The target is the small ribosomal subunit protein bS6, from bacteria.

Target sequence: MIRKYEACILIDPGLDHSELEEEINNILEILKSSGTNVVHHELWGRRTLMYPIKKKNEGYYYLFHFETTPDTLKKINDGLKHREKVLRTLILNIKEFPEFTKNGESESQ

Starting antibody, VH then VL: VH: QVQLVQSGAEVRKPGASVKVSCKASGDSLRTNGLSWVRQAPGQGLEWMGSILPLYDYRAYAQKFQGRVTITADESTSTAYMELSSLRSEDTAIYYCARSIGRSRYLPSWGKGTLVTVSS VL: DIQMTQSPSTLSASIGDRVTITCRASEGILSHLAWYQQKPGKAPKLLIYKASNLASGAPSRFSGSGSGTDFTLTISSLQPDDFATYYCQQYFSDPLTFGGGTKLEIK

Predicted complex (target, then binder):
């Protein structure tokens, strides 16, 4: 059964704009290669962490909205944890996608 | 459109605490961000902190860390901001403001709550 | 913290004028910038989000432009209702920060 998900992915703050864009594309490929329907993705923001993760005190929070089967989530998590620049992954099953604002479009810069 | 109703004006002495409420009608406190922003008389806008309960997200400006607590009661759709150890420079209008989803710009604002700190 | 520097701090202009207000971020914020209008005794009102998108209910004479560090709010033909203070705000990085404001006075 296909379900809706929001992934909140924390990415290394040391990446410049070009490197961040490349890492987002790598994550998209992991999602797409797993047979996942990616609906939307957006930069949520660069945020200070309450406690260090892998010796980082901040990070880029990125949101991905996608549809897939629950069985596919393990494959996705396994792919993401091999990414050196991905510091944390949290995937939530959600009832409805949030309303996408214009600032929620893919980063094109 | 969400409607934000804030509690009434407060007068406090230095060293006391104040707790301001913000009832959000028309949407979920769980899935939409909420921020507190203050404005001292004749001054600009100053972000105090934000919450997004869906992700257990809570952040405060460092200036207020240790003095401010922002909470939400999802059952009553009411957020709270409590500021302790009040000083005269904490006299300000305190606004709650609402985001759409996870966005951090602020399309909806309460009318503000005046907090006066004087001897 | 990302500092937001607005200029000018005060601006006098006549009805019908084209008005430009600038906002500079101390480091790159992509397009994560909003503009607000605040009238005396009132809460701020969102005008522009994501640097250039007009907020629902904002008059079409308002427009925004810029990315990275340099941003502009433009009023194409100043109206009496535009007497207010204008603030920019970045929402790229914690803490969220506002510019110091631009008070627009109508001659």
């Amino acid at each position: 059964m296909i379900r809706k998900y929001e992934a909140c992915i924390l990415i290394d703050p040391g990446l410049d704009h070009s490197e961040l864009e490349e890492e987002i594309n790598n994550i998209l490929e992991i999602l797409k290669s797993s047979g996942t329907n990616v609906v939307h993705h957006e930069l949520w923001g660069r945020r200070t962490l309450m406690y260090p993760i892998k010796k980082k005190n901040e990070g880029y929070y990125y949101l991905f909205h996608f549809e897939t089967t629950p069985d596919t989530l393990k494959k996705i998590n396994d792919g993401l944890k091999h990414r050196e620049k991905v510091l944390r992954t949290l995937i939530l099953n959600i009832k409805e996608f949030p309303e996408f604002t214009k600032n929620g479009e893919s980063e094109s810069q | 459109q969400v409607q934000l109703v804030q509690s009434g004006a407060e007068v406090r002495k230095p060293g006391a605490s104040v707790k301001v409420s913000c009832k959000a009608s028309g949407d979920s406190l769980r899935t939409n961000g909420l921020s507190w922003v203050r404005q001292a008389p004749g001054q600009g806008l100053e972000w105090m902190g934000s919450i997004l309960p869906l992700y257990d997200y809570r952040a405060y400006a460092q200036k207020f860390q240790g003095r401010v607590t922002i909470t939400a009661d999802e059952s009553t759709s009411t957020a709270y901001m409590e500021l302790s150890s009040l000083r005269s420079e904490d006299t300000a209008i305190y606004y709650c403001a609402r985001s759409i989803g996870r966005s951090r710009y602020l399309p909806s604002w309460g009318k503000g709550t005046l907090v006066t700190v004087s001897s | 913290d990302i500092q937001m520097t607005q200029s000018p701090s005060t601006l006098s202009a006549s009805i019908g004028d084209r008005v430009t207000i600038t906002c500079r971020a101390s480091e790159g914020i992509l397009s994560h910038l909003a503009w607000y209008q605040q009238k005396p005794g009132k809460a701020p009102k969102l005008l522009i989000y994501k640097a250039s998108n007009l907020a629902s209910g904002a008059p079409s004479r308002f427009s925004g432009s810029g990315s990275g560090t340099d941003f502009t709010l433009t009023i194409s033909s100043l109206q009496p209702d535009d007497f207010a203070t204008y603030y920019c705000q970045q929402y790229f990085s914690d803490p969220l920060t506002f510019g110091g404001g631009t008070k627009l006075e109508i001659k």

Structures and effects on binding alike are computed, the effects from how a structure prediction model scores each interface, and nothing here is measured. Residues are numbered sequentially along each chain.

Is the VH substitution I100R tolerated without loss of affinity? Yes, and predicted affinity even improves, so R100 joins the running best. Position 100 sits in CDR-H3, close to the target's E99. The original isoleucine only grazes that glutamate, while the arginine forms a salt bridge with it. The likely reason is charge: a positive side chain suits an acidic neighbor better than a greasy one does.

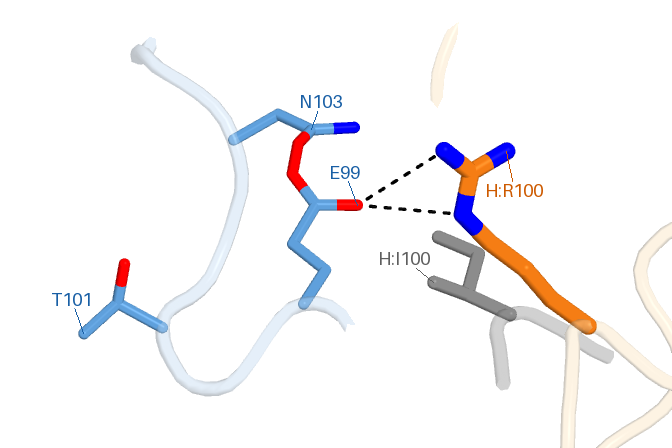
VH I100R beside the target's E99, T101 and N103, with the old side chain in gray, the new one in orange and the target's residues in blue. These views use one predicted model apiece and draw its polar contacts as dashes; a bond that most other predictions lack is treated as absent in the text.

Does the mutant with VL S31N gain or lose affinity for the target compared with the running best? Neither; predicted affinity is about the same, and the running best stays as it was. Position 31 is in CDR-L1. Neither the serine nor the asparagine makes a lasting contact with the target. Both are small to medium polar side chains, so a swap out here probably has little to act on.

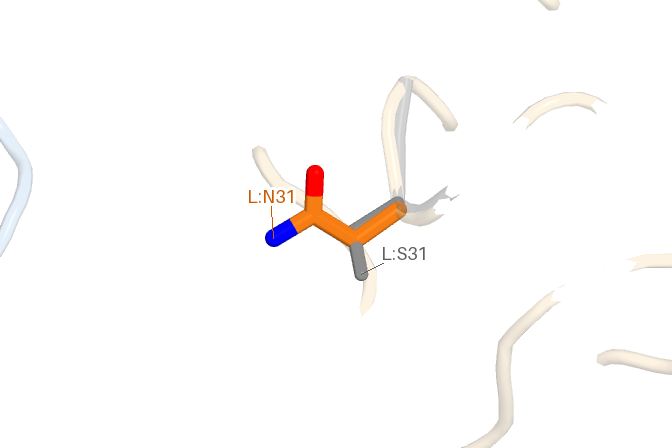
VL S31N in CDR-L1, with no target residue close enough to be drawn.

Does VH S103A make this antibody a weaker binder of the target? No, predicted binding is about unchanged, and the substitution is not carried forward. S103 lies in CDR-H3 between two arginines, R102 and R104, that both touch the target. Its own side chain does not, and neither does the alanine's. Losing a hydroxyl that has no partner on the target would be expected to cost little.

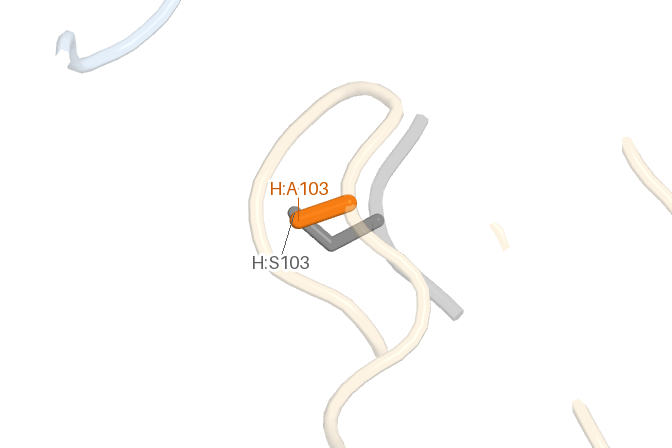
VH S103A in CDR-H3, with no target residue close enough to be drawn.

Does VH R102W raise, lower or preserve binding to the target? It lowers it, and by a wide margin in the prediction, so R102 stays. In the running best, this CDR-H3 arginine forms a salt bridge with the target's E6, rests on W44 and L63, and makes a hydrogen bond to W44 through its backbone. With tryptophan, the model no longer settles on a reliable placement, so there are no new contacts to read. One plausible cause is that tryptophan carries no charge to pair with E6.

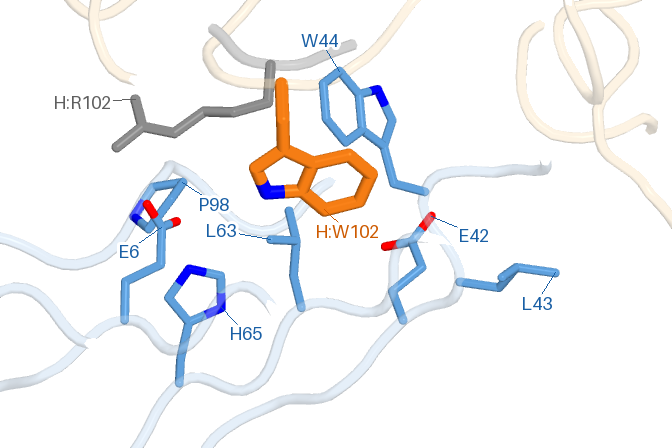
VH R102W near the target's E6, E42, L43, W44, L63, H65 and P98.

Does VH Y55L give this antibody better affinity for the target than the running best has? No, poorer predicted affinity, and Y55 is kept. This CDR-H2 tyrosine hydrogen-bonds to the target's E6 and lies against C8, W44, L90 and L92. The leucine still touches C8 and W44, and its backbone gains a hydrogen bond to R88, but the contacts with E6, L90 and L92 go. The antibody also shifts: the salt bridges from VH R100 to E99 and from VL E27 to R46 are lost, while VL D94 gains one with R47. Leucine can fill greasy space, but its side chain cannot hydrogen-bond, which may be part of the cost.

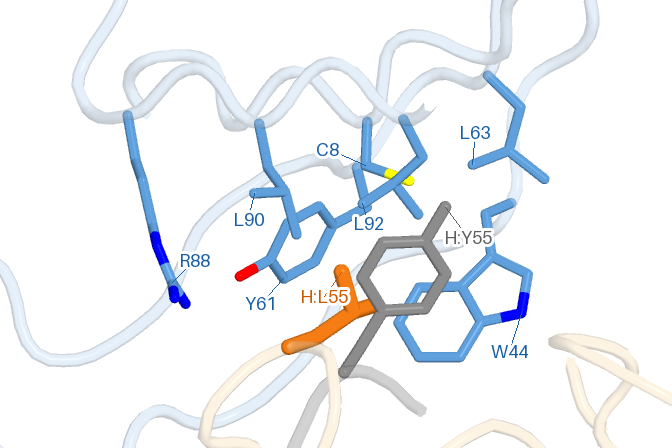
VH Y55L near the target's C8, W44, Y61, L63, R88, L90 and L92.

Would a mutant combining VH R102Y with VL S56N and Y91F be a stronger or a weaker candidate for binding the target? Weaker, it seems from the prediction, and none of the three is kept. Y102 keeps the backbone hydrogen bond to W44 and still rests on W44 and L63, but it trades the salt bridge with E6 for a hydrogen bond to E42. In the light chain, position 56 (CDR-L2) touches nothing before or after, and position 91 (CDR-L3) makes only slight contact either way. The whole antibody shifts, and VH Y57 loses its hydrogen bond to R47. The missing charge at 102 is a reasonable suspect, though the three changes came together.

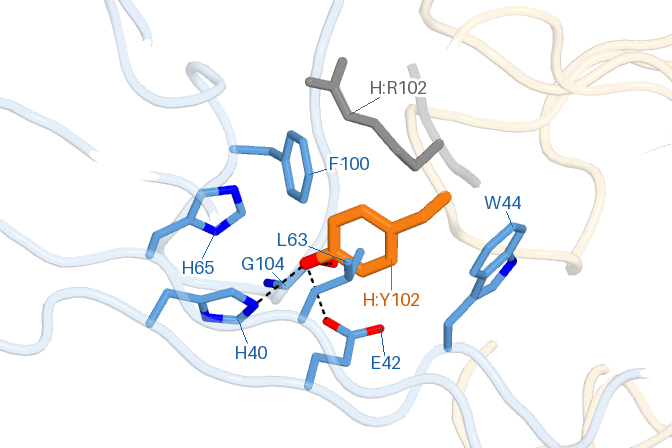
VH R102Y near the target's H40, E42, W44, L63, H65, F100 and G104.

Are VH R58W and R102K, together with VL Y49F, tolerated without loss of affinity? No, predicted affinity is lost, and heavily; the running best stands. Before the change, R58 in CDR-H2 lies against the target's M50, R102 holds E6, and Y49, a framework residue, just reaches K102 of the target. Afterwards the model gives no placement worth trusting, so the contacts cannot say which change matters most. Lysine at 102 is still positively charged, which suggests that charge alone may not replace what the arginine does.

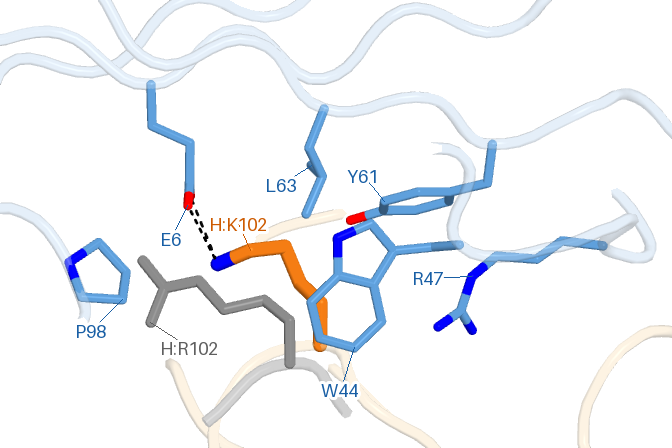
VH R102K near the target's E6, W44, R47, Y61, L63 and P98.

Does a mutant with VH L52T and Y57W and VL Y49R gain or lose affinity for the target compared with the running best? It loses a great deal of predicted affinity, and nothing is carried forward. L52, in CDR-H2, rests on the target's W44; the threonine there makes only light contact with R47. Y57 gives up its hydrogen bond to R47, and the tryptophan turns to C8, W44 and Y61, hydrogen-bonding to Y61. R49 picks up a salt bridge with E107. Those additions do not make up the loss. Threonine is smaller and more polar than leucine, so it probably suits W44 less well, but no single change can be blamed.

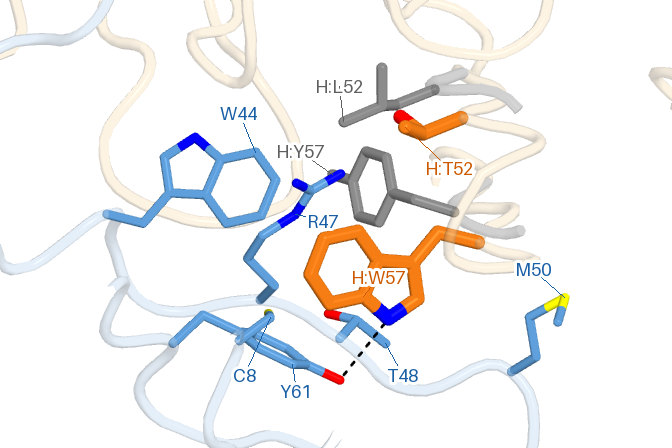
VH L52T and Y57W near the target's C8, W44, R47, T48, M50 and Y61.

Do VH R58I and VL N53S and F92Y make this antibody a weaker binder of the target? Yes, weaker in the prediction, and all three are left behind. I58 touches M50 less than the arginine did. N53, in CDR-L2, lies against the target's K102, and the serine loses that contact. Y92, in CDR-L3, stays on L43 and keeps its paired backbone hydrogen bond with R46, but no longer covers R46's side chain. Elsewhere, the hydrogen bonds from VH Y57 to R47 and from VL S93 to R46 disappear, as does the salt bridge from VL E27 to R46. Serine's shorter side chain may explain the lost contact at 53; the overall drop cannot be assigned to one position.

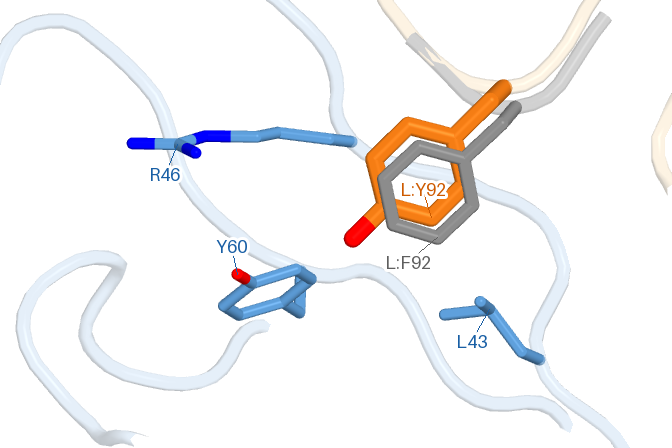
VL F92Y near the target's L43, R46 and Y60.

Does VL D94Y raise, lower or preserve binding to the target? It lowers predicted binding sharply, and D94 stays. This CDR-L3 aspartate is well occupied: its backbone pairs with that of the target's R46, its side chain hydrogen-bonds to the backbone of T48, and it lies against R47 and T48. With tyrosine, no dependable placement emerges. Tyrosine is much bulkier and has no negative charge to offer beside R47, so it is probably a poor fit here.

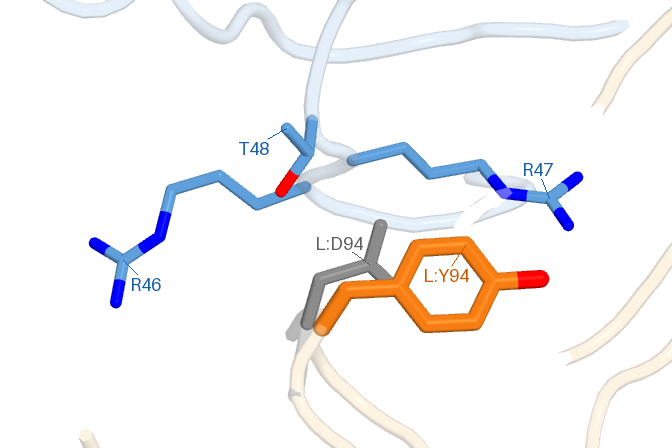
VL D94Y laid onto the earlier design's pose, near the target's R46, R47 and T48.

Does VH L54D give this antibody better affinity for the target than the running best has? No, poorer predicted affinity, and the leucine remains. Position 54 is in CDR-H2, against the target's L92, and the aspartate still touches that leucine. Gains appear in VL, where Y91's backbone hydrogen-bonds to R47 and D94 forms a salt bridge with R47, while VH Y57 loses its hydrogen bond to R47. The simplest inference is that a charged side chain is a poor match for a greasy one.

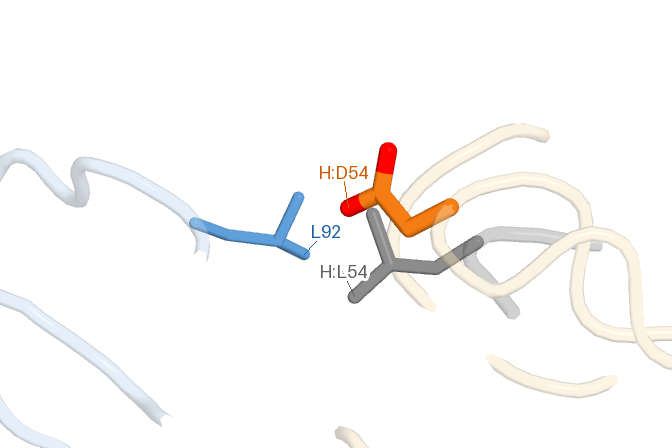
VH L54D beside the target's L92.

Would a mutant with VH R58K and R102K and VL L54Q be a stronger or a weaker candidate for binding the target? Much weaker, it seems from the prediction, and the running best is unchanged. R58 had lain against M50, R102 had bridged to E6, and VL L54, in CDR-L2, had touched nothing steadily. The model again finds no placement it can stand behind. Both heavy-chain changes keep a positive charge, so a loss of charge there cannot be the explanation; the contacts offer no other.

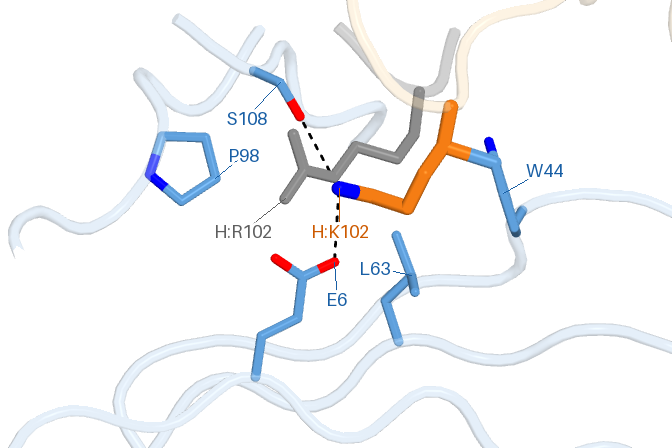
VH R102K near the target's E6, W44, L63, P98 and S108.

Are VH L54A and Y55N, with VL F92D, tolerated without loss of affinity? No, predicted affinity falls far, and none is adopted. Together these positions cover much of the target's greasy surface: L54 on L92, Y55 on C8, W44, L90 and L92, and F92 on L43. Y55 also hydrogen-bonds to E6. After the change, the modelled placement is not reliable. All three replacements are less greasy than the originals, a likely handicap against such a surface, although their shares cannot be separated.

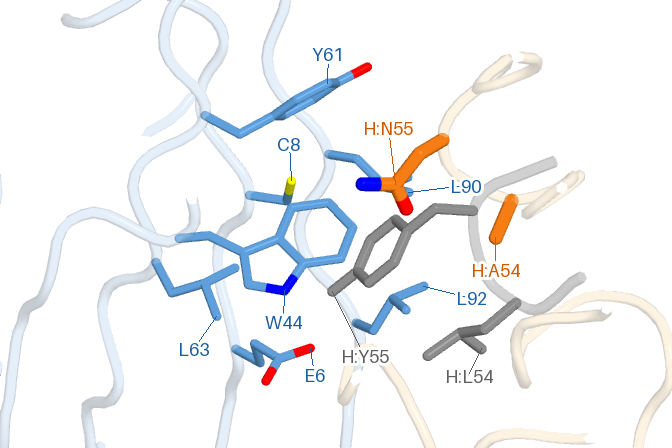
VH L54A and Y55N near the target's E6, C8, W44, Y61, L63, L90 and L92.

Does a mutant with VH L54W and Y55N and VL S93E gain or lose affinity for the target compared with the running best? It loses predicted affinity, and the running best holds. W54 leaves L92 for W44, and N55 keeps only a slight touch on M50 in place of everything the tyrosine did. E93, in CDR-L3, does find a partner, swapping the serine's hydrogen bond to R46 for a salt bridge. Still, the antibody shifts, VH Y57 lets go of R47, and VH R102 no longer rests on W44. Asparagine has no aromatic ring to lay on the greasy residues Y55 covered, which may outweigh the new salt bridge.

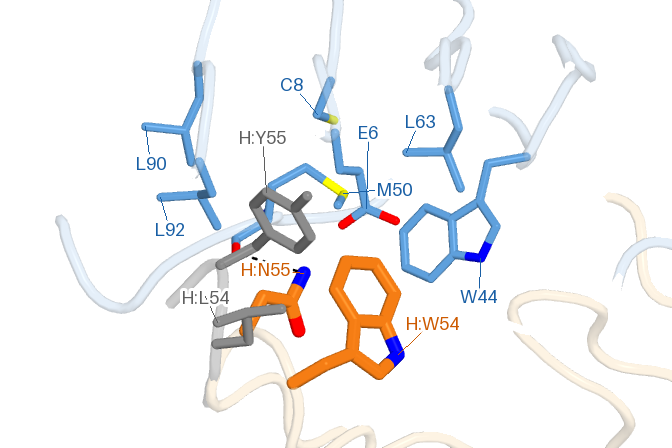
VH L54W and Y55N near the target's E6, C8, W44, M50, L63, L90 and L92.

Do VH R102W and VL S93Y and D94P make this antibody a weaker binder of the target? Yes, weaker in the prediction, and all three are dropped. The antibody now sits differently on the target. W102 lies against H40, H41, E42, W44, L63 and H65, and Y93 against H17, L20, L43 and Y60, with a hydrogen bond to Y60. P94 just brushes L43. The new contacts are plentiful, but the salt bridge with E6 and D94's hold on R46, R47 and T48 are gone. Neither tryptophan nor proline has a charged side chain to replace what was there, a possible part of the loss.

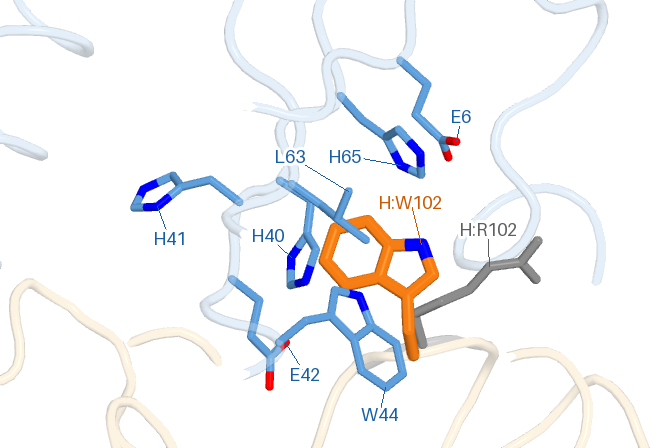
VH R102W, with the old binder laid onto the new pose, near the target's E6, H40, H41, E42, W44, L63 and H65.

Does combining VH R58T and R104M with VL F92Y raise, lower or preserve binding to the target? It raises predicted binding by a large margin, and all three enter the running best. R104, in CDR-H3, sits close to the target's R47, positive beside positive; M104 rests on W44 instead. T58 stays against M50, and Y92 keeps L43 and its backbone pairing with R46. As the antibody shifts, Y55 reaches L63 and adds a backbone hydrogen bond to R88, while Y57 moves onto W44 and loses its hydrogen bond to R47. Relief of the like-charge clash at 104 is a natural inference, but the three changes are not tested apart.

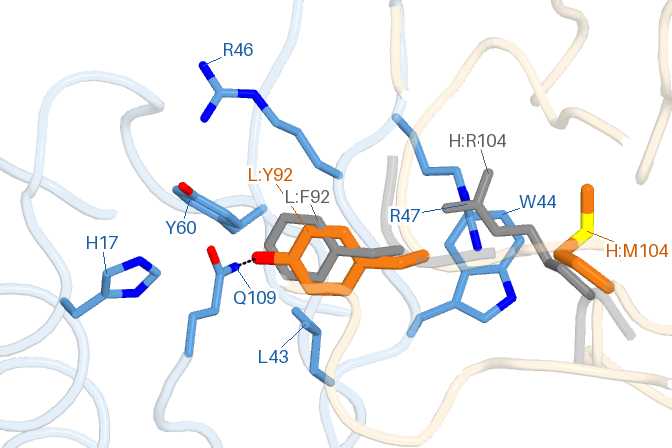
VH R104M and VL F92Y near the target's H17, L43, W44, R46, R47, Y60 and Q109.

Do VH N32H and G33P, with VL N53S, give this antibody better affinity for the target than the running best has? Yes, better predicted affinity, and all three are carried forward. The contacts do not explain why. Positions 32 and 33, in CDR-H1, touch nothing on the target before or after, and S53 merely gives up a faint contact with T101. Elsewhere, VH R102 gains P98 and VL H32 settles against L43, but VL H32 loses its hydrogen bond to L43's backbone and VL K50 its salt bridge with E105.

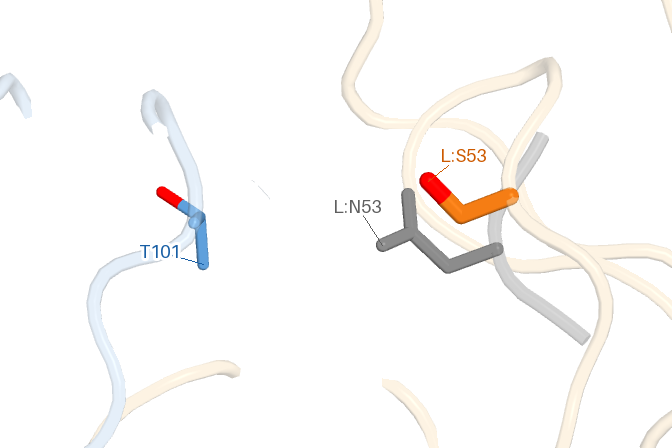
VL N53S beside the target's T101.

This last mutant is the overall best, and its predicted affinity is far better than that of the starting antibody. Final antibody, VH then VL: VH: QVQLVQSGAEVRKPGASVKVSCKASGDSLRTHPLSWVRQAPGQGLEWMGSILPLYDYTAYAQKFQGRVTITADESTSTAYMELSSLRSEDTAIYYCARSRGRSMYLPSWGKGTLVTVSS VL: DIQMTQSPSTLSASIGDRVTITCRASEGILSHLAWYQQKPGKAPKLLIYKASSLASGAPSRFSGSGSGTDFTLTISSLQPDDFATYYCQQYYSDPLTFGGGTKLEIK

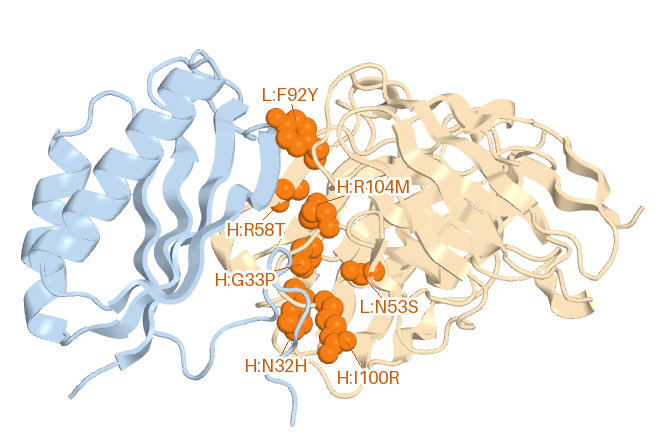
The whole final complex, with the target in pale blue, the antibody in pale orange, and the side chains that differ from the start as orange spheres.

What, then, does this target want from a binder? The predictions favor an arginine at VH 102, reaching E6: tryptophan alone costs a great deal, and tyrosine and lysine appear only in mutants that lose. They favor a second arginine at VH 100, facing E99. At VH 55 they favor tyrosine, which can both hydrogen-bond to E6 and cover the greasy patch around C8 and W44; leucine does worse alone, and asparagine fares badly in company. VH 54 wants a greasy side chain of modest size against L92, since aspartate weakens predicted binding, and alanine and tryptophan occur only in losing combinations. Leucine at VH 52 probably serves W44 in the same way, on thinner evidence.

On the light chain, keep aspartate at 94, beside R47 and T48. At 92 an aromatic residue looks sensible: tyrosine is part of one losing and one winning combination, so its own effect is open. At VH 104, methionine on W44 seems preferable to an arginine near R47, though it was never tried alone.

Avoid placing positive charge beside R47, negative charge against L92, or bulk at VL 94. Be wary, too, of counting new contacts as progress: several losing mutants gain a salt bridge or a broad aromatic contact while giving up the hold on E6 or the cover over the greasy patch.